The target is the chemotaxis protein CheW from Pseudomonadota.

Target sequence: MLFMQFKIDDDRYVIEAKDIIEIVPFANLKRIPKAPPYVAGLLNYRGDTVPVIDVCFLMSEKLCEFKLSSRIALVNYKDDEGKLVCLGLLIEHLTETVRFDEKDFSNSGVALKDNPYLGKVVIDNNCIVQMVNIRKIIPEEAREILFNGSYSG

Starting minibinder: MNIFKKIKEFLKKEEGELEIELNKLLTREEAKKLGKEIIKLIKENIPNAEVYPILNKLSKEEIERGIKPSLKVLKDKEGEILVSIYINN

Backbone model:
Amino acid sequence: MLFMQFKIDDDRYVIEAKDIIEIVPFANLKRIPKAPPYVAGLLNYRGDTVPVIDVCFLMSEKLCEFKLSSRIALVNYKDDEGKLVCLGLLIEHLTETVRFDEKDFSNSGVALKDNPYLGKVVIDNNCIVQMVNIRKIIPEEAREILFNGSYSG
Amino acid sequence: MNIFKKIKEFLKKEEGELEIELNKLLTREEAKKLGKEIIKLIKENIPNAEVYPILNKLSKEEIERGIKPSLKVLKDKEGEILVSIYINN
Repeated sequence: MLFMQFKIDDDRYVIEAKDIIEIVPFANLKRIPKAPPYVAGLLNYRGDTVPVIDVCFLMSEKLCEFKLSSRIALVNYKDDEGKLVCLGLLIEHLTETVRFDEKDFSNSGVALKDNPYLGKVVIDNNCIVQMVNIRKIIPEEAREILFNGSYSG
Repeated sequence: MNIFKKIKEFLKKEEGELEIELNKLLTREEAKKLGKEIIKLIKENIPNAEVYPILNKLSKEEIERGIKPSLKVLKDKEGEILVSIYINN
């Protein structure tokens, strides 16, 4: 399986490369008034409005810093109806591609209500690397705010 | 050896990573065209390959630091292939 790796507080995470459309530099975003704090804002991507989630804030309650390695990963987000929409993931240290065999992944044994996006794990060089499930990355409370009335594509 | 010959030889491997330095930063349009040609080559050699093209846009700071544009091709044992191309901002 092919992945893009990122880090939060030295913890290693991966997202499947098959879900990634494009990776762009960190840019100024249009804020959404009164959105949850993990909603970074709106990106103009090629004339389309794309909502962006601050993954650093979502996972650690610390905002993504503006760094050379900070990126917005544009991904195919699959909604509850199975429709693909574009979503931006603002992430620090999204700079590496990695390969892992599917057979090497195991269940973490922990399913927390607050982090349903955390998936299977693999051991690499004595470190735990955890898969992030993009389909579960948006908390239920934000889905209407971000995608209500945006079924155009 | 040109880019396509290098990729064709790499595709014979069971898995791995190939990185090719480009002599210039490509525009989005140039990179899309190159990506389509690479995907065509991959499908001609591995007809059932699952190929994931990714454009990776370099920031102004990365360009000013002299980060060299590259093309990466990753292949796993399961026949999944990633094609990543760095492009101009």

All structures and binding effects here, however plausible, are computed and not measured.

Problem. How does a candidate with the loop mutation G16L and the strand mutation K75R compare with its parent, the best binder so far?

Solution. Predicted binding is reduced. Gly16 and Lys75 only graze the target's Arg99, and the candidate has no reliable pose to explain the loss.

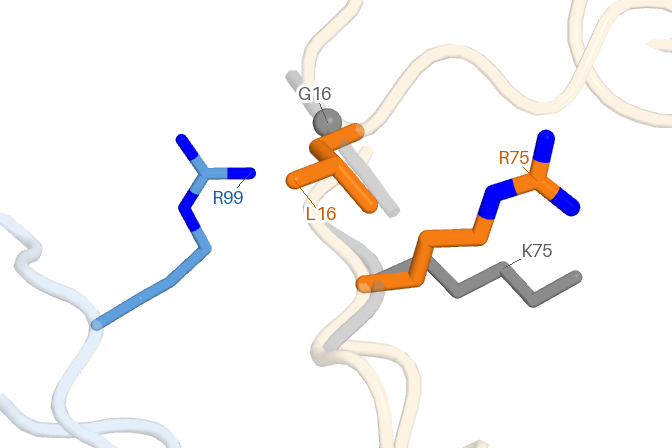
G16L and K75R near Arg99, with old side chains gray, new ones orange and target residues blue. In every panel, a dashed line is a polar contact in that particular model; the discussion ignores those that don't recur across predictions.

Problem. What follows from Y52W and I54R in strand 2, with E78Q in a loop?

Solution. The set is predicted to destabilize the complex. In the parent, Tyr52 rests on CheW's Lys18, Ile54 meets its Ile20 and Ile23, and Glu78 lies near its like-charged Glu102. The new pose is uncertain, but arginine may suit those isoleucines poorly.

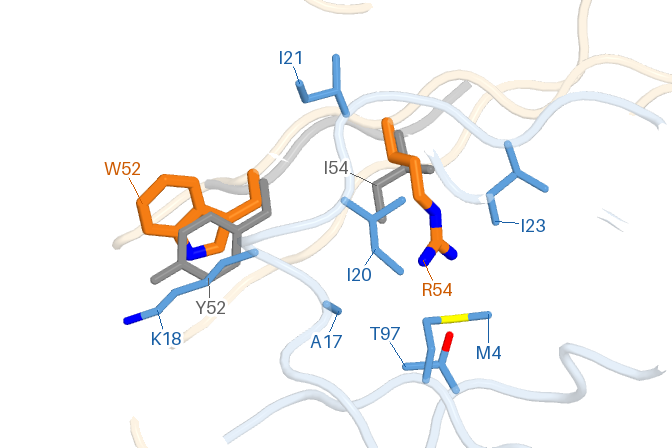
Y52W and I54R near target Lys18, Ile20 and Ile23.

Problem. How does G16W fare with N56V and K57L in strand 2?

Solution. Predicted binding is improved, and this candidate becomes the parent. Trp16 lies against the target's Val98 and Arg99, which glycine could hardly reach. Val56 keeps Asn56's contact with target Ile23 but loses its hydrogen bond to Arg71. Leu57 retains the backbone bond to Ile23, trades Pro25 for Glu22 and Val24, and bonds to Arg71 through its backbone. Elsewhere, binder Lys77 gains a salt bridge to Asp101 while Glu15 loses one to Arg99. Added nonpolar contact may help, though no mutation is isolated.

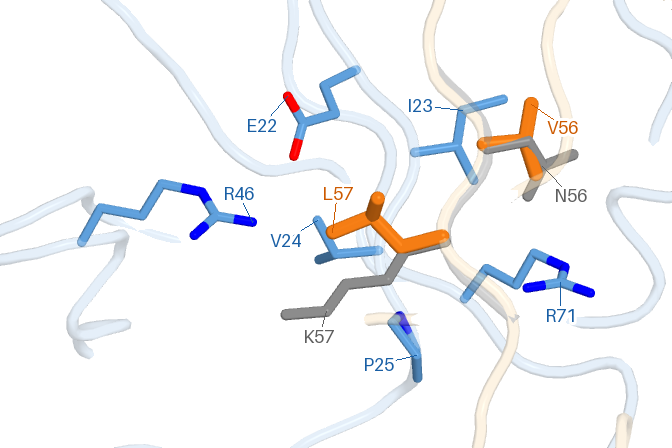
N56V and K57L near target Ile23, Val24 and Arg71.

Problem. What does L55E do in strand 2?

Solution. It is predicted to destabilize the complex. Like leucine, Glu55 touches CheW's Glu22 and forms a backbone hydrogen bond with Ile23, but the two neighboring negative charges probably repel.

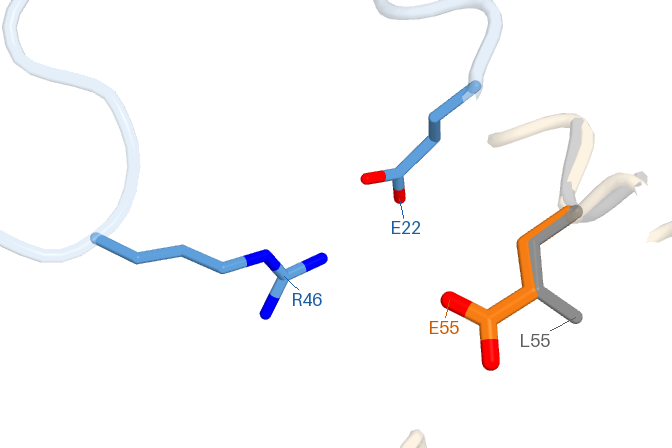
L55E near target Glu22 and Arg46.

Problem. What about E61L and E62L in helix 3, plus L82M in strand 4?

Solution. Predicted binding is sharply reduced. The parent's Glu61 brushes target Leu68, Glu62 touches Leu68 and forms a salt bridge with Arg71, and Leu82 sits against Ala17. Leucine cannot make that bridge, a possible cause, though no dependable pose emerges.

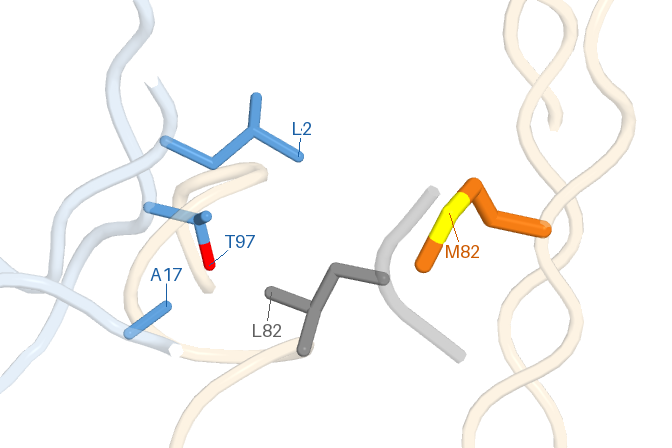
L82M, overlaid on the parent's pose, near target Leu2, Ala17 and Thr97.

Problem. How does E62L perform alongside the loop mutation L58Y and K75E?

Solution. This combination is predicted to destabilize the complex severely. In the parent, Leu58 skims CheW's Pro25 and Arg71, and Lys75 its Leu2 and Arg99. Glu62's bridging charge is again removed, but the new contacts cannot be trusted.

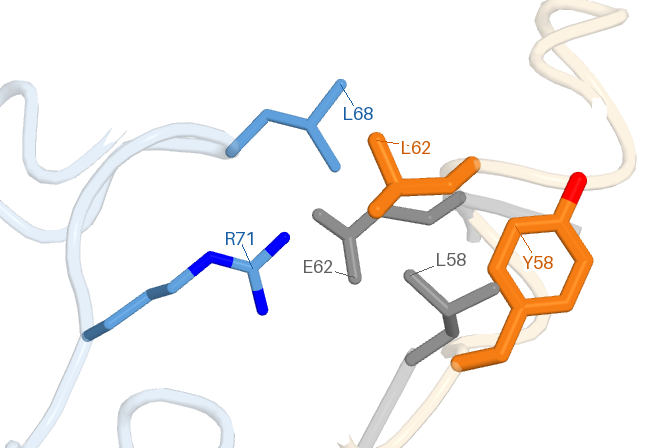
L58Y and E62L, overlaid on the parent's pose, near target Leu68 and Arg71.

Problem. What happens with I54Q, E62V and L82V?

Solution. Predicted binding falls steeply, with no credible pose. The parent's Ile54 meets target Ala17 and Ile20, and Leu82 also meets Ala17. Polar glutamine and shorter valine may cover this nonpolar patch poorly. All three candidates lacking Glu62 fare badly, though each carries other mutations.

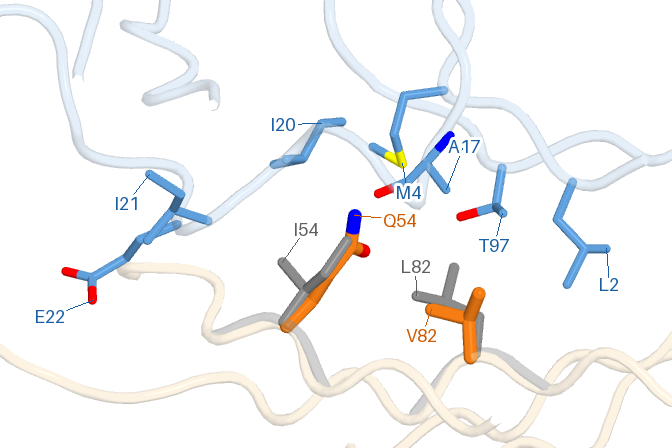
I54Q and L82V, overlaid on the parent's pose, near target Ala17, Ile20 and Thr97.

Problem. What does L55S do?

Solution. It is predicted to stabilize the complex greatly, and is carried forward. Ser55 preserves the backbone bond to CheW's Ile23 and adds a hydrogen bond to Glu22. A small hydroxyl side chain likely suits this carboxylate better than nonpolar leucine or negative glutamate. Binder Leu57 shifts from Glu22 to Pro25 and loses its bond to Arg71, while Glu80 gains a salt bridge to target Lys18.

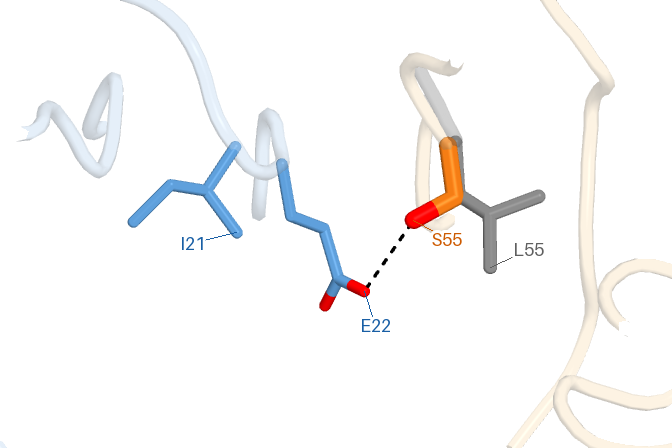
L55S near target Ile21 and Glu22.

Problem. How do R28D in helix 2 and E61N fare?

Solution. Predicted binding is greatly reduced. Arg28 forms a salt bridge with target Glu22 while touching the like-charged Arg46, and Glu61 only grazes Leu68. The candidate's pose is unresolved, but aspartate may be repelled by Glu22.

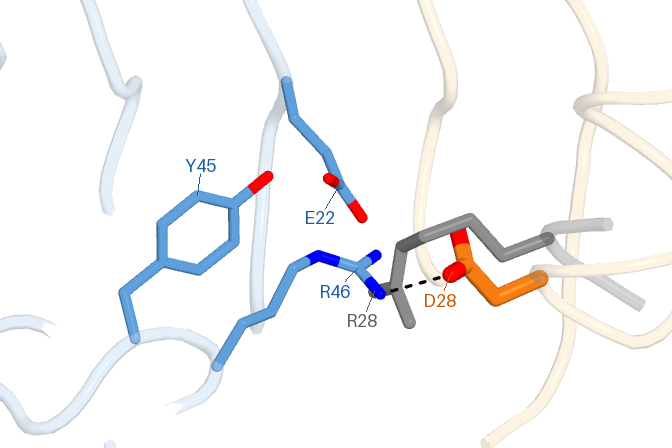
R28D near target Glu22, Tyr45 and Arg46.

Problem. What is the effect of L58A alone?

Solution. The complex is predicted to be destabilized. Both residues scarcely reach CheW's Pro25, so direct contacts explain little. Binder Arg65 loses touch with target Leu68, suggesting that Leu58 helps position helix 3.

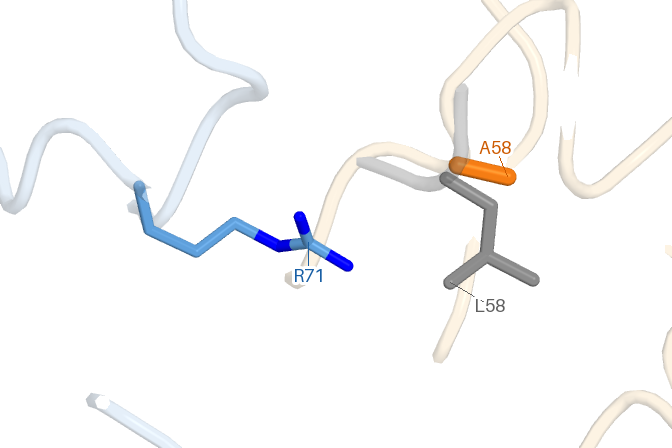
L58A near target Arg71.

Problem. What comes of W16D with E80L in strand 4?

Solution. Predicted binding drops markedly. Asp16 gains a salt bridge to target Arg99 but gives up tryptophan's contacts with Leu2 and Val98. Leu80 loses the bridge to Lys18 and only brushes Leu2. Ser55's hydrogen bond to Glu22 also disappears. One new charge pair apparently cannot repay these losses.

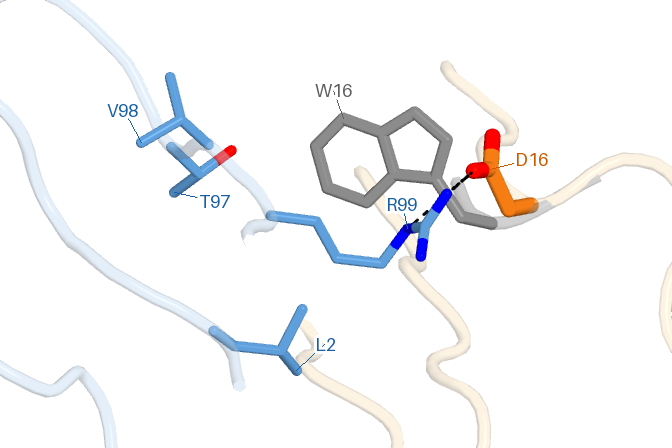
W16D near target Leu2, Val98 and Arg99.

Problem. How does L82F compare with the parent?

Solution. It is predicted to destabilize the complex strongly. Phenylalanine touches CheW's Ala17 just as leucine does, but binder Glu80 loses its bridge to Lys18. The ring may fit poorly, though the contacts hardly explain so large an effect.

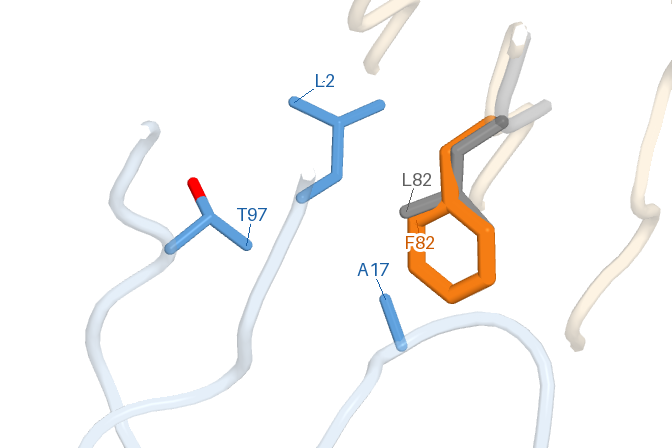
L82F near target Leu2, Ala17 and Thr97.

Problem. What results from W16G, S55L and L58A together?

Solution. Predicted binding is much reduced. Gly16 offers a backbone hydrogen bond to target Arg99 in place of tryptophan's broad contact. Leu55 cannot hydrogen-bond to Glu22, and Ala58 still just skims Pro25. The single mutations already favor Ser55 and Leu58, so Trp16's share is unknown.

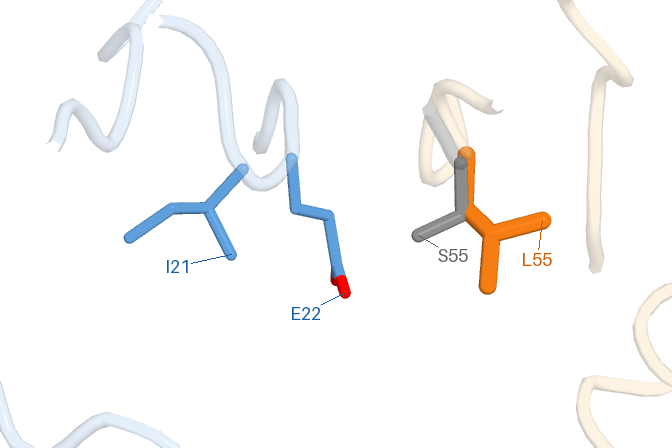
S55L near target Ile21 and Glu22.

Problem. What does D76F do in strand 3?

Solution. A large destabilization is predicted, and the pose becomes unreliable. Asp76 hydrogen-bonds to the backbone of CheW's Met1 and nestles against Met1, Leu2 and Arg99. Phenylalanine cannot form that bond and may crowd the site.

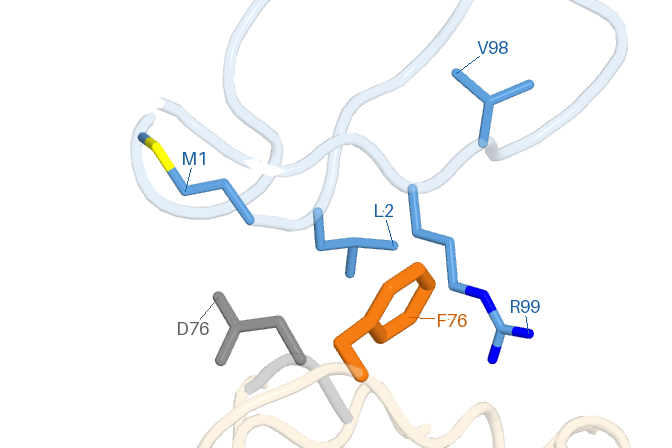
D76F near target Met1, Leu2 and Arg99.

Problem. How does R28Y fare with L74Q in strand 3?

Solution. The pair is predicted to stabilize the complex, giving a new parent. Tyr28 lies against target Glu22 and Arg46, surrendering the salt bridge to the first but removing the like charge beside the second. Gln74 loses leucine's contact with Leu2 and adds a hydrogen bond to Thr97. Ser55 gains a backbone bond to target Ile21, and Trp16 reaches Thr97. Either mutation could drive the gain, which comes despite binder Lys77 and Glu80 losing their salt bridges.

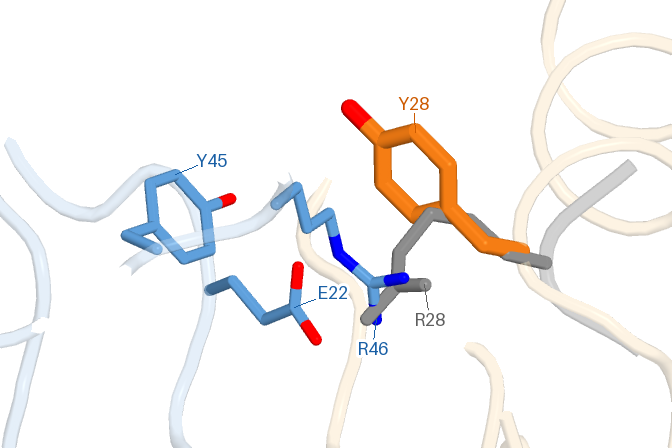
R28Y near target Glu22, Tyr45 and Arg46.

Problem. What do R65K in helix 3 and E78R accomplish?

Solution. Predicted binding is essentially unchanged, so the parent stays. Lys65 touches CheW's Leu68 as arginine does. Arg78 exchanges a hydrogen bond to the Met1 backbone for a salt bridge to Glu102, perhaps an even trade.

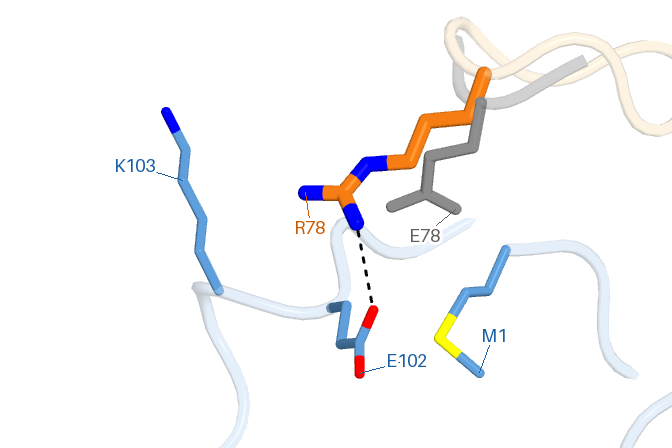
E78R near target Met1 and Glu102.

The best design carries G16W, R28Y, L55S, N56V, K57L and L74Q, and its predicted binding is greatly improved over the start.

Final sequence: MNIFKKIKEFLKKEEWELEIELNKLLTYEEAKKLGKEIIKLIKENIPNAEVYPISVLLSKEEIERGIKPSLKVQKDKEGEILVSIYINN

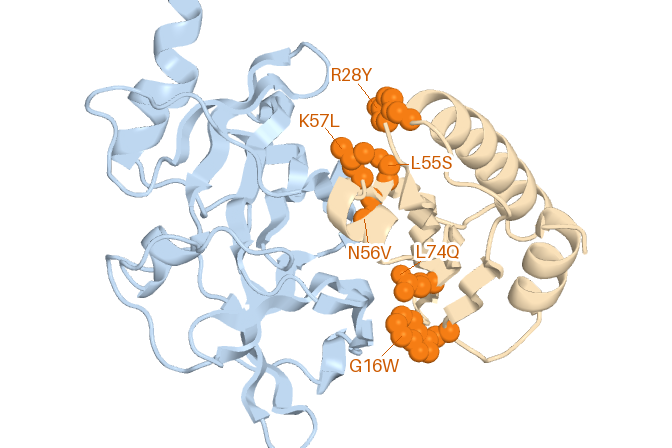
The final complex, with CheW pale blue, the binder pale orange and mutated side chains as orange spheres.

The predictions favor a binder whose strand 2 pairs, backbone to backbone, with CheW's Ile21 and Ile23. The clearest preference is for a small hydrogen-bond donor at binder position 55, facing Glu22. Nonpolar Ile54, Val56 and Leu57 flank it, covering target Ile20 and Ile23 through Pro25. Single mutations also support Asp76 at the target's Met1, Leu82 against Ala17, and Leu58 in the loop before helix 3.

Evidence from combined mutations favors tryptophan at binder position 16 over target Leu2 and Thr97 through Arg99, neutral tyrosine at 28 against Glu22 and Arg46, glutamine at 74 bonding to Thr97, and glutamate at 62 paired with Arg71. The models argue against negative charge facing Glu22, phenylalanine at 76 or 82, shrinking Leu58 and, less certainly, polar residues at 54 or nonpolar ones at 62.